Tuning a minibinder against an ABM domain-containing protein from Rothia

The target is an ABM domain-containing protein from Rothia.

Target sequence: MIGVYAGVSVKPEHVEEFLKTIEPLVTASRQDEGNVSYDFGAVSDTDFAFIERWESRELLEKHMGTEHFQKAVAAWEPLLSSELDVRIVNFR

Starting binder: MTPEEARVAEIKRFARRMFRTMHRLFRLVYDDPEPDELSEEDERVYDEALRAAKAEAGGPTANEELFRRTFFRQAFEKLKERFRRRARARQ

Predicted structure:
């Protein structure tokens, strides 16, 4: 089992548009093979995080190939103030 | 610059940013020591994905949705194969 942290910084004027993409992504991602948990939250008014757990790196890779993942990341590109901050967590 | 040329440039900038995002994600997934900068091989993969998307859609503005979908699919699959090969070589 691995963890994923994905930090998302959003342009202030686009936060509402960004937030509309979240529920469909979270709902679909929780159905993906190997997803243990998939949660979204705010760090600040414009900075957000996904906190995820996957059974394996291979199943995380499969998630990255899904239409719901690719549509979400593509929709975000004009909305973000910086590149995604993604980190893999190897639990001890 | 014409409005069409400006739109083509915008679509290509979008494709480039998405490619860099995918590249970073694959580096993390495979724990690959390669630097964040795109290598010559990565640039070839990017160019191949662009060519495939152009061929399928007839150009960036002819069918923008088909162009983007084809580009993402091609870039994803080519990067996946590249990083899988690199991982096997490290074993």

All structures and mutation effects here come from computation, and none is measured in the lab.

1. The first candidate is V29I. In binder helix 1, V29 touches target M64 and makes a backbone hydrogen bond to target R57. The variant is predicted to bind about as strongly as the parent sequence. Isoleucine keeps both interactions and adds contact with target R57 and L60, to no evident benefit, so valine stays.

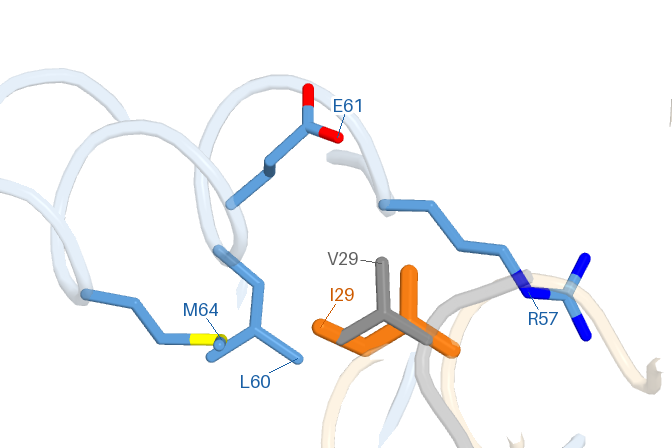
V29I beside target R57, L60, E61 and M64, with the old side chain gray, the new one orange and target residues blue. Here and below, any dashes link polar atoms that lie close in one sampled model; the text goes by what most predictions agree on, which may be fewer bonds.

2. V29A shortens the same valine beside target M64. With alanine present, the binder's hold is expected to loosen sharply. A29 only grazes target R57, and the hydrogen bond and M64 contact are gone. A methyl group is probably too small to fill this space.

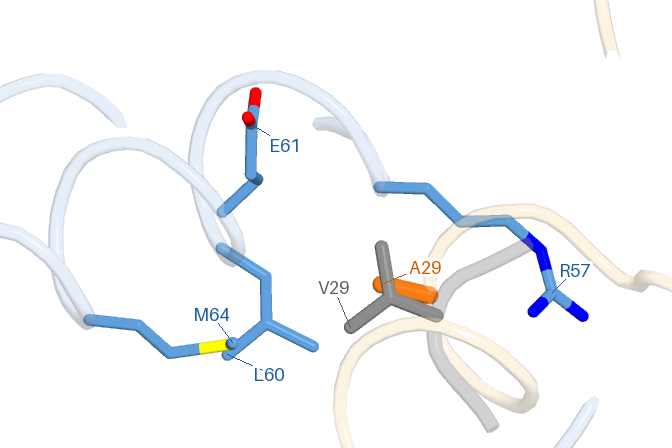
V29A with target R57, L60, E61 and M64.

3. F72R replaces a phenylalanine in binder helix 3 that rests against target A74. The mutation is a large predicted gain for binding and joins the parent sequence. R72 lies along target Q70 and forms a salt bridge with target E67, as does binder R73. The benefit could come from the new charge, or from removing a greasy ring from polar surroundings.

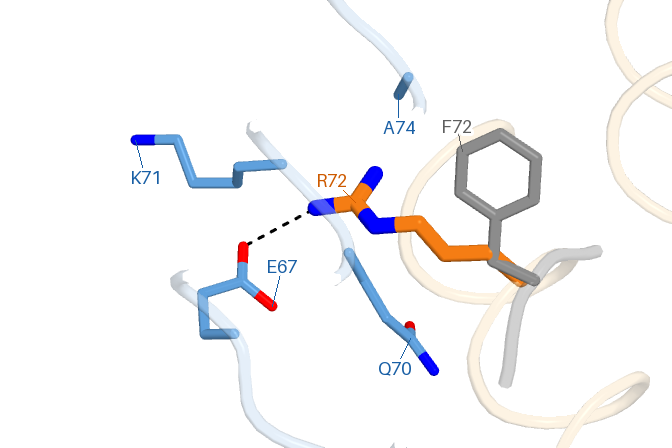
F72R with target E67, Q70, K71 and A74.

4. V29W changes the valine that now touches target R57, L60 and M64. The takeaway is that modelled binding deteriorates badly. Tryptophan keeps the backbone hydrogen bond and meets target L60, E61 and M64, but binder R73 loses its salt bridge, and binder E65 ends up near the similarly charged target E67. The bulky ring may nudge the binder out of position.

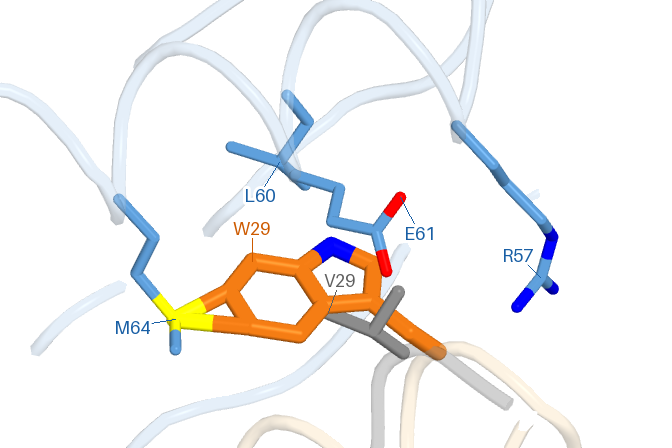
V29W with target R57, L60, E61 and M64.

5. K80L swaps a lysine in binder helix 3 that leans on target E61. This candidate is computed to bind less tightly than the parent sequence. Leucine still touches E61, but binder F26 no longer does, and binder L28 loses its backbone hydrogen bond to target R57. A positive charge likely suits the acidic neighbor better than plain hydrocarbon does.

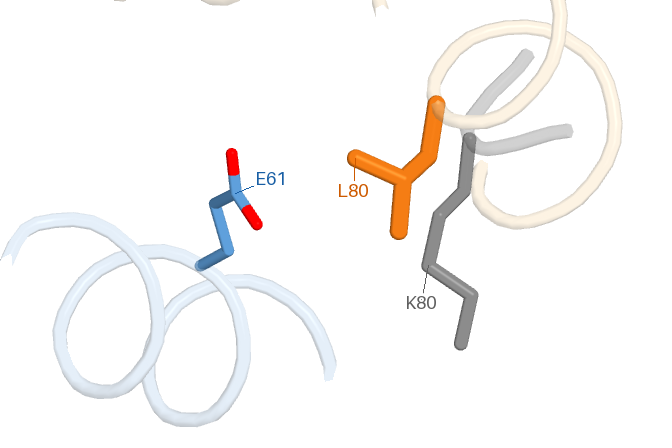
K80L beside target E61.

6. R84N alters an arginine in binder helix 3 that forms a salt bridge with target E61. Predicted recognition of the target is poorer than in the parent sequence. Asparagine makes no lasting contact with the target, presumably because it lacks both the reach and the charge to pair with the glutamate.

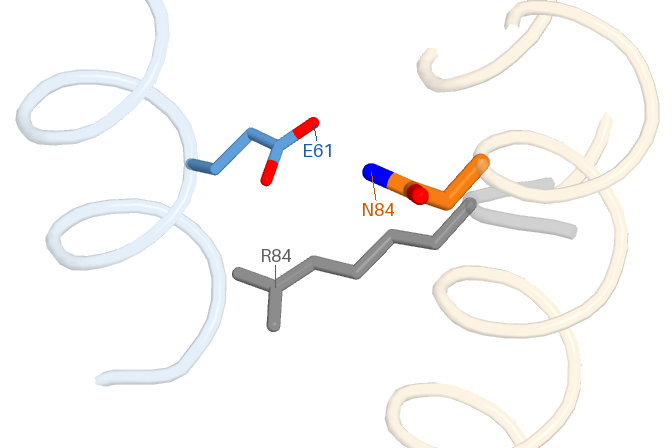
R84N beside target E61.

7. L25W changes a leucine in binder helix 1 that nestles among target M64, F69 and V86. The variant is predicted to bind less strongly. Tryptophan trades V86 for target V73, while binder F14 and F18's predecessor in sequence numbering, M18, lose target A74, and binder F26 loses M64. The larger ring seems to disturb the fit of its neighbors.

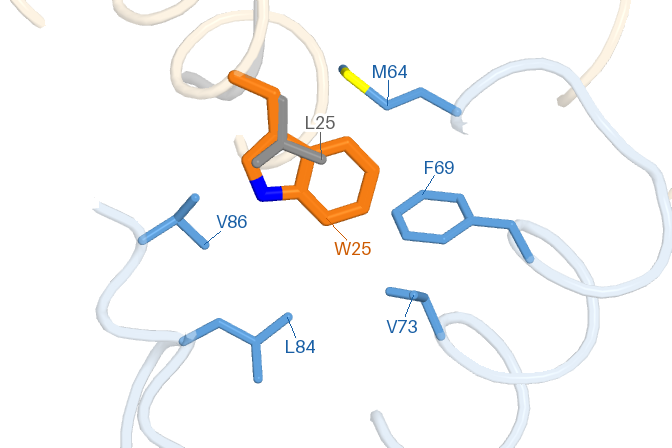
L25W with target M64, F69, V73, L84 and V86.

8. F76Q replaces a ring in binder helix 3 that covers target M64 and G65. With glutamine there, the binder's grip is expected to be much looser. Q76 hydrogen-bonds to the M64 backbone, but the ring's packing disappears, along with the salt bridges from binder R72 and R73 to target E67. A polar bond apparently cannot replace a flat surface over the opening that glycine leaves.

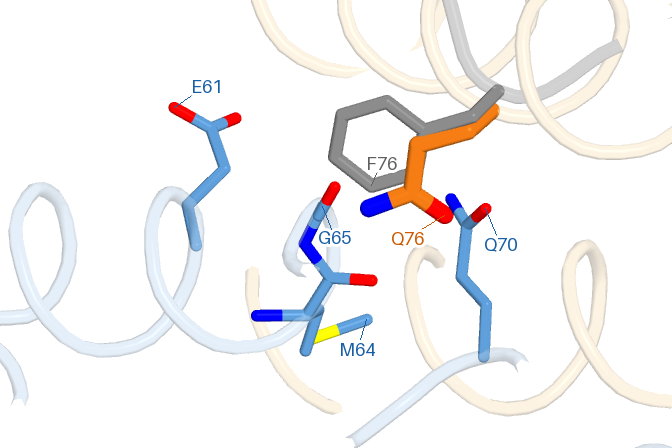
F76Q with target E61, M64, G65 and Q70.

9. K80R exchanges the binder lysine touching target E61 for arginine. The mutation is roughly binding-neutral in the model, and lysine stays. Arginine makes the same contact. Set beside the leucine result, this suggests that positive charge matters more here than the group carrying it.

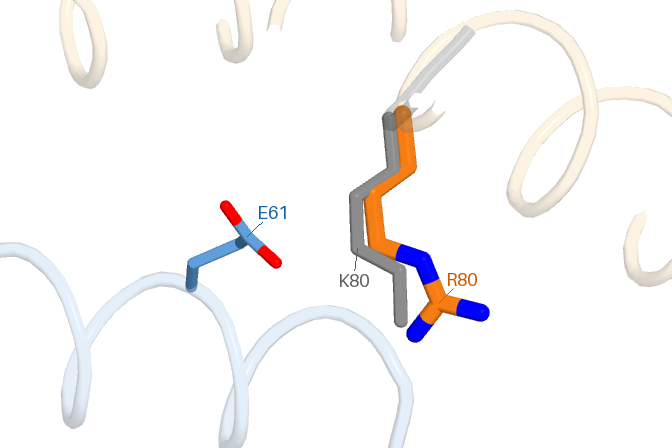
K80R beside target E61.

10. L28S changes a leucine in binder helix 1 that touches V86 on a target strand and makes a backbone hydrogen bond to target R57. The upshot is that predicted binding deteriorates. Serine stays against V86 and hydrogen-bonds to its backbone, but binder residues 28 and 29 both lose their bonds to R57. A short side chain may let this stretch of helix settle less favorably.

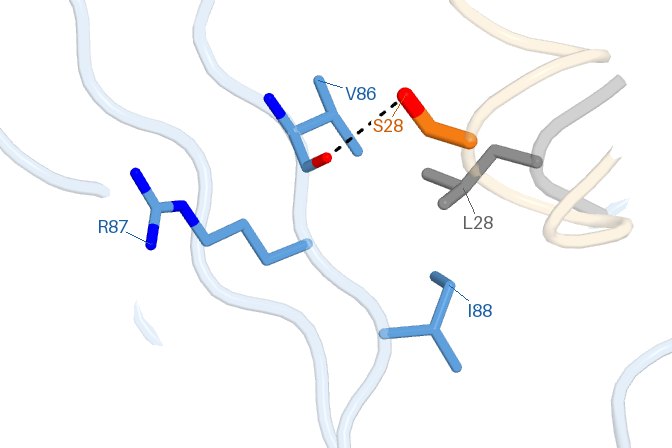
L28S with target V86, R87 and I88.

11. R72S replaces the binder arginine that pairs with target E67 and lies along target Q70. This candidate is computed to bind about as tightly as the parent sequence, which keeps arginine. Serine only brushes Q70, and the salt bridges to E67 vanish. The earlier gain therefore probably owes more to removing phenylalanine than to adding charge.

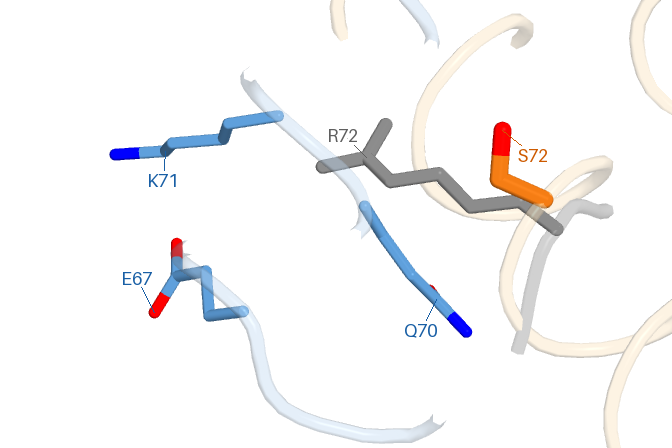
R72S with target E67, Q70 and K71.

12. V29L lengthens the binder valine that sits against target R57, L60 and M64. Modelled recognition of the target improves, and the mutation enters the parent sequence. Leucine keeps the backbone hydrogen bond and exchanges M64 for target E61, while binder R69 comes to touch target E67. Since isoleucine brings no gain in the starting binder, leucine's shape may matter as well as its moderate size.

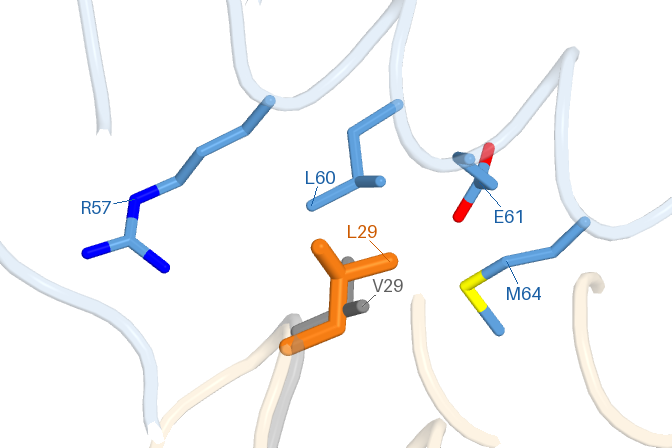
V29L with target R57, L60, E61 and M64.

13. M18F changes a methionine in binder helix 1 that contacts target V73 and A74. The variant is predicted to bind more strongly and becomes the parent sequence. Phenylalanine keeps those partners and reaches target Q70, while binder M22 gains contact with target M64 and F69. A broad, rigid ring plausibly covers the target helix better than a flexible chain does.

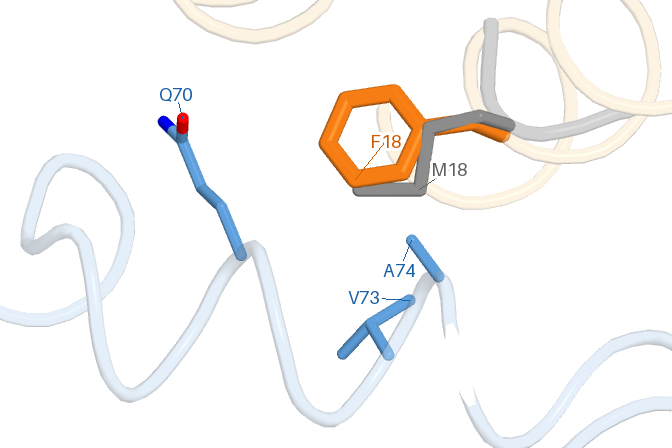
M18F with target Q70, V73 and A74.

14. F76Y adds a hydroxyl to the binder ring now lying over target E61, M64 and G65. With tyrosine present, the expected hold stays about the same, so phenylalanine remains. Y76 preserves the packing and hydrogen-bonds to the E61 backbone. The ring seems to do the work, and the new bond may only repay the cost of taking the hydroxyl out of water.

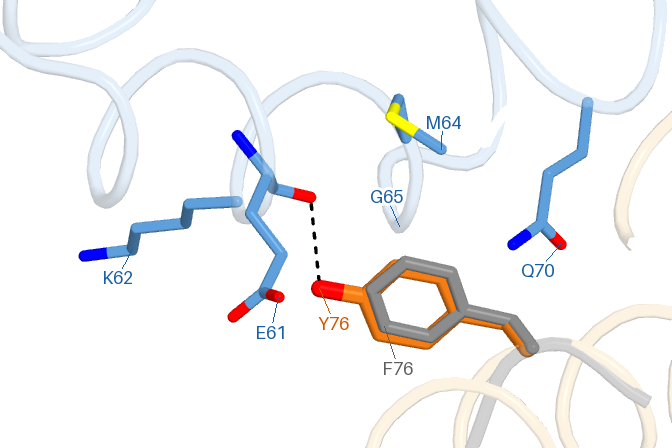
F76Y with target E61, K62, M64, G65 and Q70.

15. L28R replaces the binder leucine resting on target V86. The mutation is computed to be about neutral for binding and is not kept. Arginine only skims target V86 and I88, and binder R24 loses a hydrogen bond to the backbone of target L84. The contacts do not explain why arginine is tolerated when serine is not, though its longer chain and greater liking for helices could help.

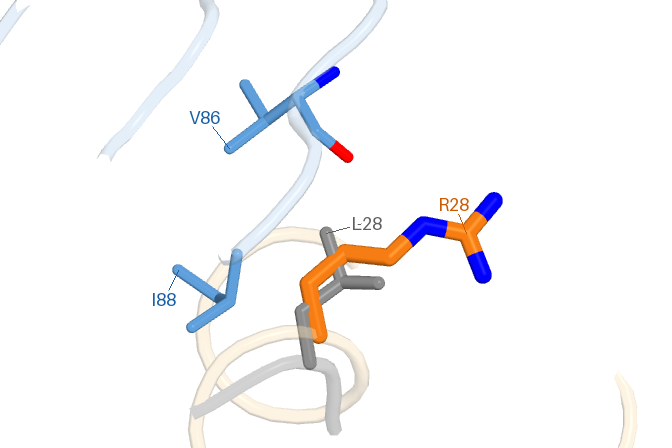
L28R with target V86 and I88.

16. F18Y modifies the binder ring that touches target Q70, V73 and A74. The takeaway is that predicted binding holds steady, and phenylalanine stays. Tyrosine gives up Q70 but retains V73 and A74, suggesting that what counts is a ring over these nonpolar residues.

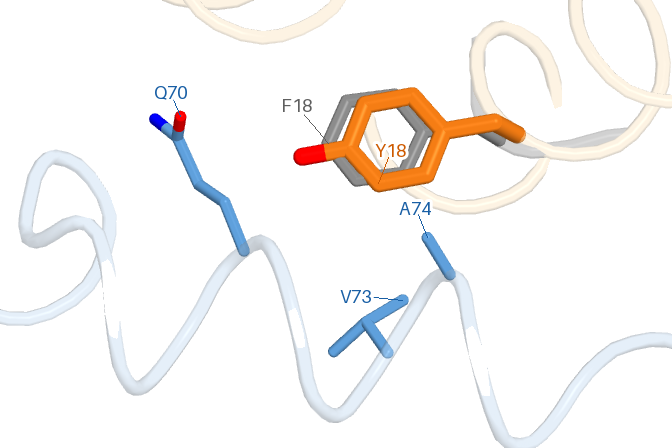
F18Y with target Q70, V73 and A74.

17. M22W changes a methionine in binder helix 1 that is tucked against target M64 and F69. Modelled recognition is far poorer than in the parent sequence, so methionine stays. Tryptophan meets target F69, Q70 and V73, but binder F14, F18 and L25 lose touch with target E77, V73 and F69, respectively. The ring probably acts as a wedge between the helices.

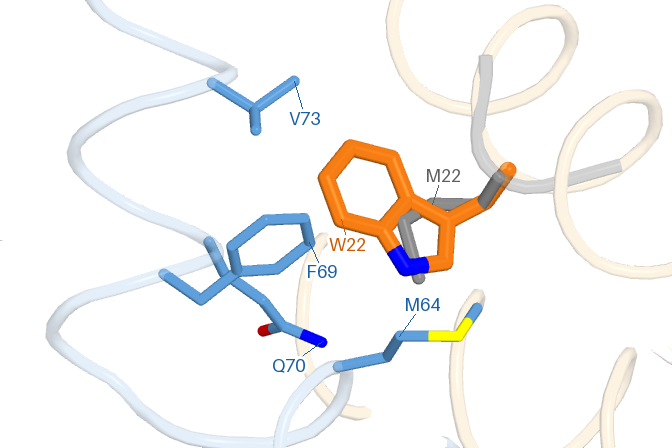
M22W with target M64, F69, Q70 and V73.

The best design overall is M18F/V29L/F72R. Its interface is modelled with confidence, and its predicted binding is far better than that of the starting binder.

Final sequence: MTPEEARVAEIKRFARRFFRTMHRLFRLLYDDPEPDELSEEDERVYDEALRAAKAEAGGPTANEELFRRTFRRQAFEKLKERFRRRARARQ

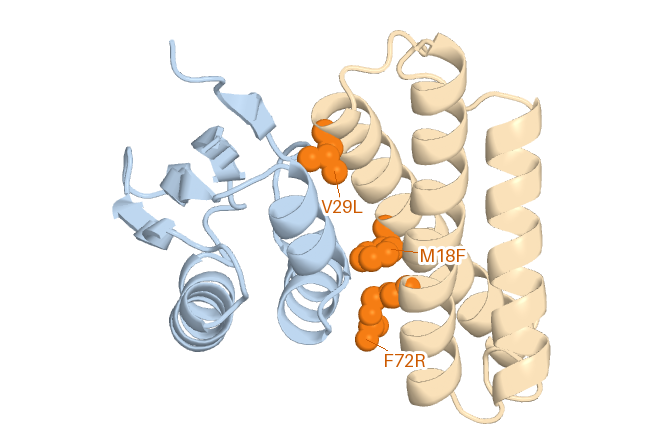
The final complex, with the target pale blue, the binder pale orange and the side chains changed by M18F/V29L/F72R as orange spheres.

The predictions favor a binder whose helices 1 and 3 cover the target's nonpolar surface with well-sized side chains. On helix 1, that means phenylalanine or tyrosine at 18 over target V73 and A74, methionine at 22 against target M64 and F69, leucine at 25 by target F69 and V86, and leucine at 29 by target R57 and L60. Position 28 accepts leucine or arginine. On helix 3, they favor an aromatic ring at 76 over target M64 and G65, with lysine or arginine at 80 and arginine at 84 facing target E61.

They disfavor tryptophan at binder positions 22, 25 and 29, very small side chains at 28 and 29, glutamine at 76, and loss of charge at 80 or 84. At 72, either arginine or serine serves, and phenylalanine is the residue to avoid.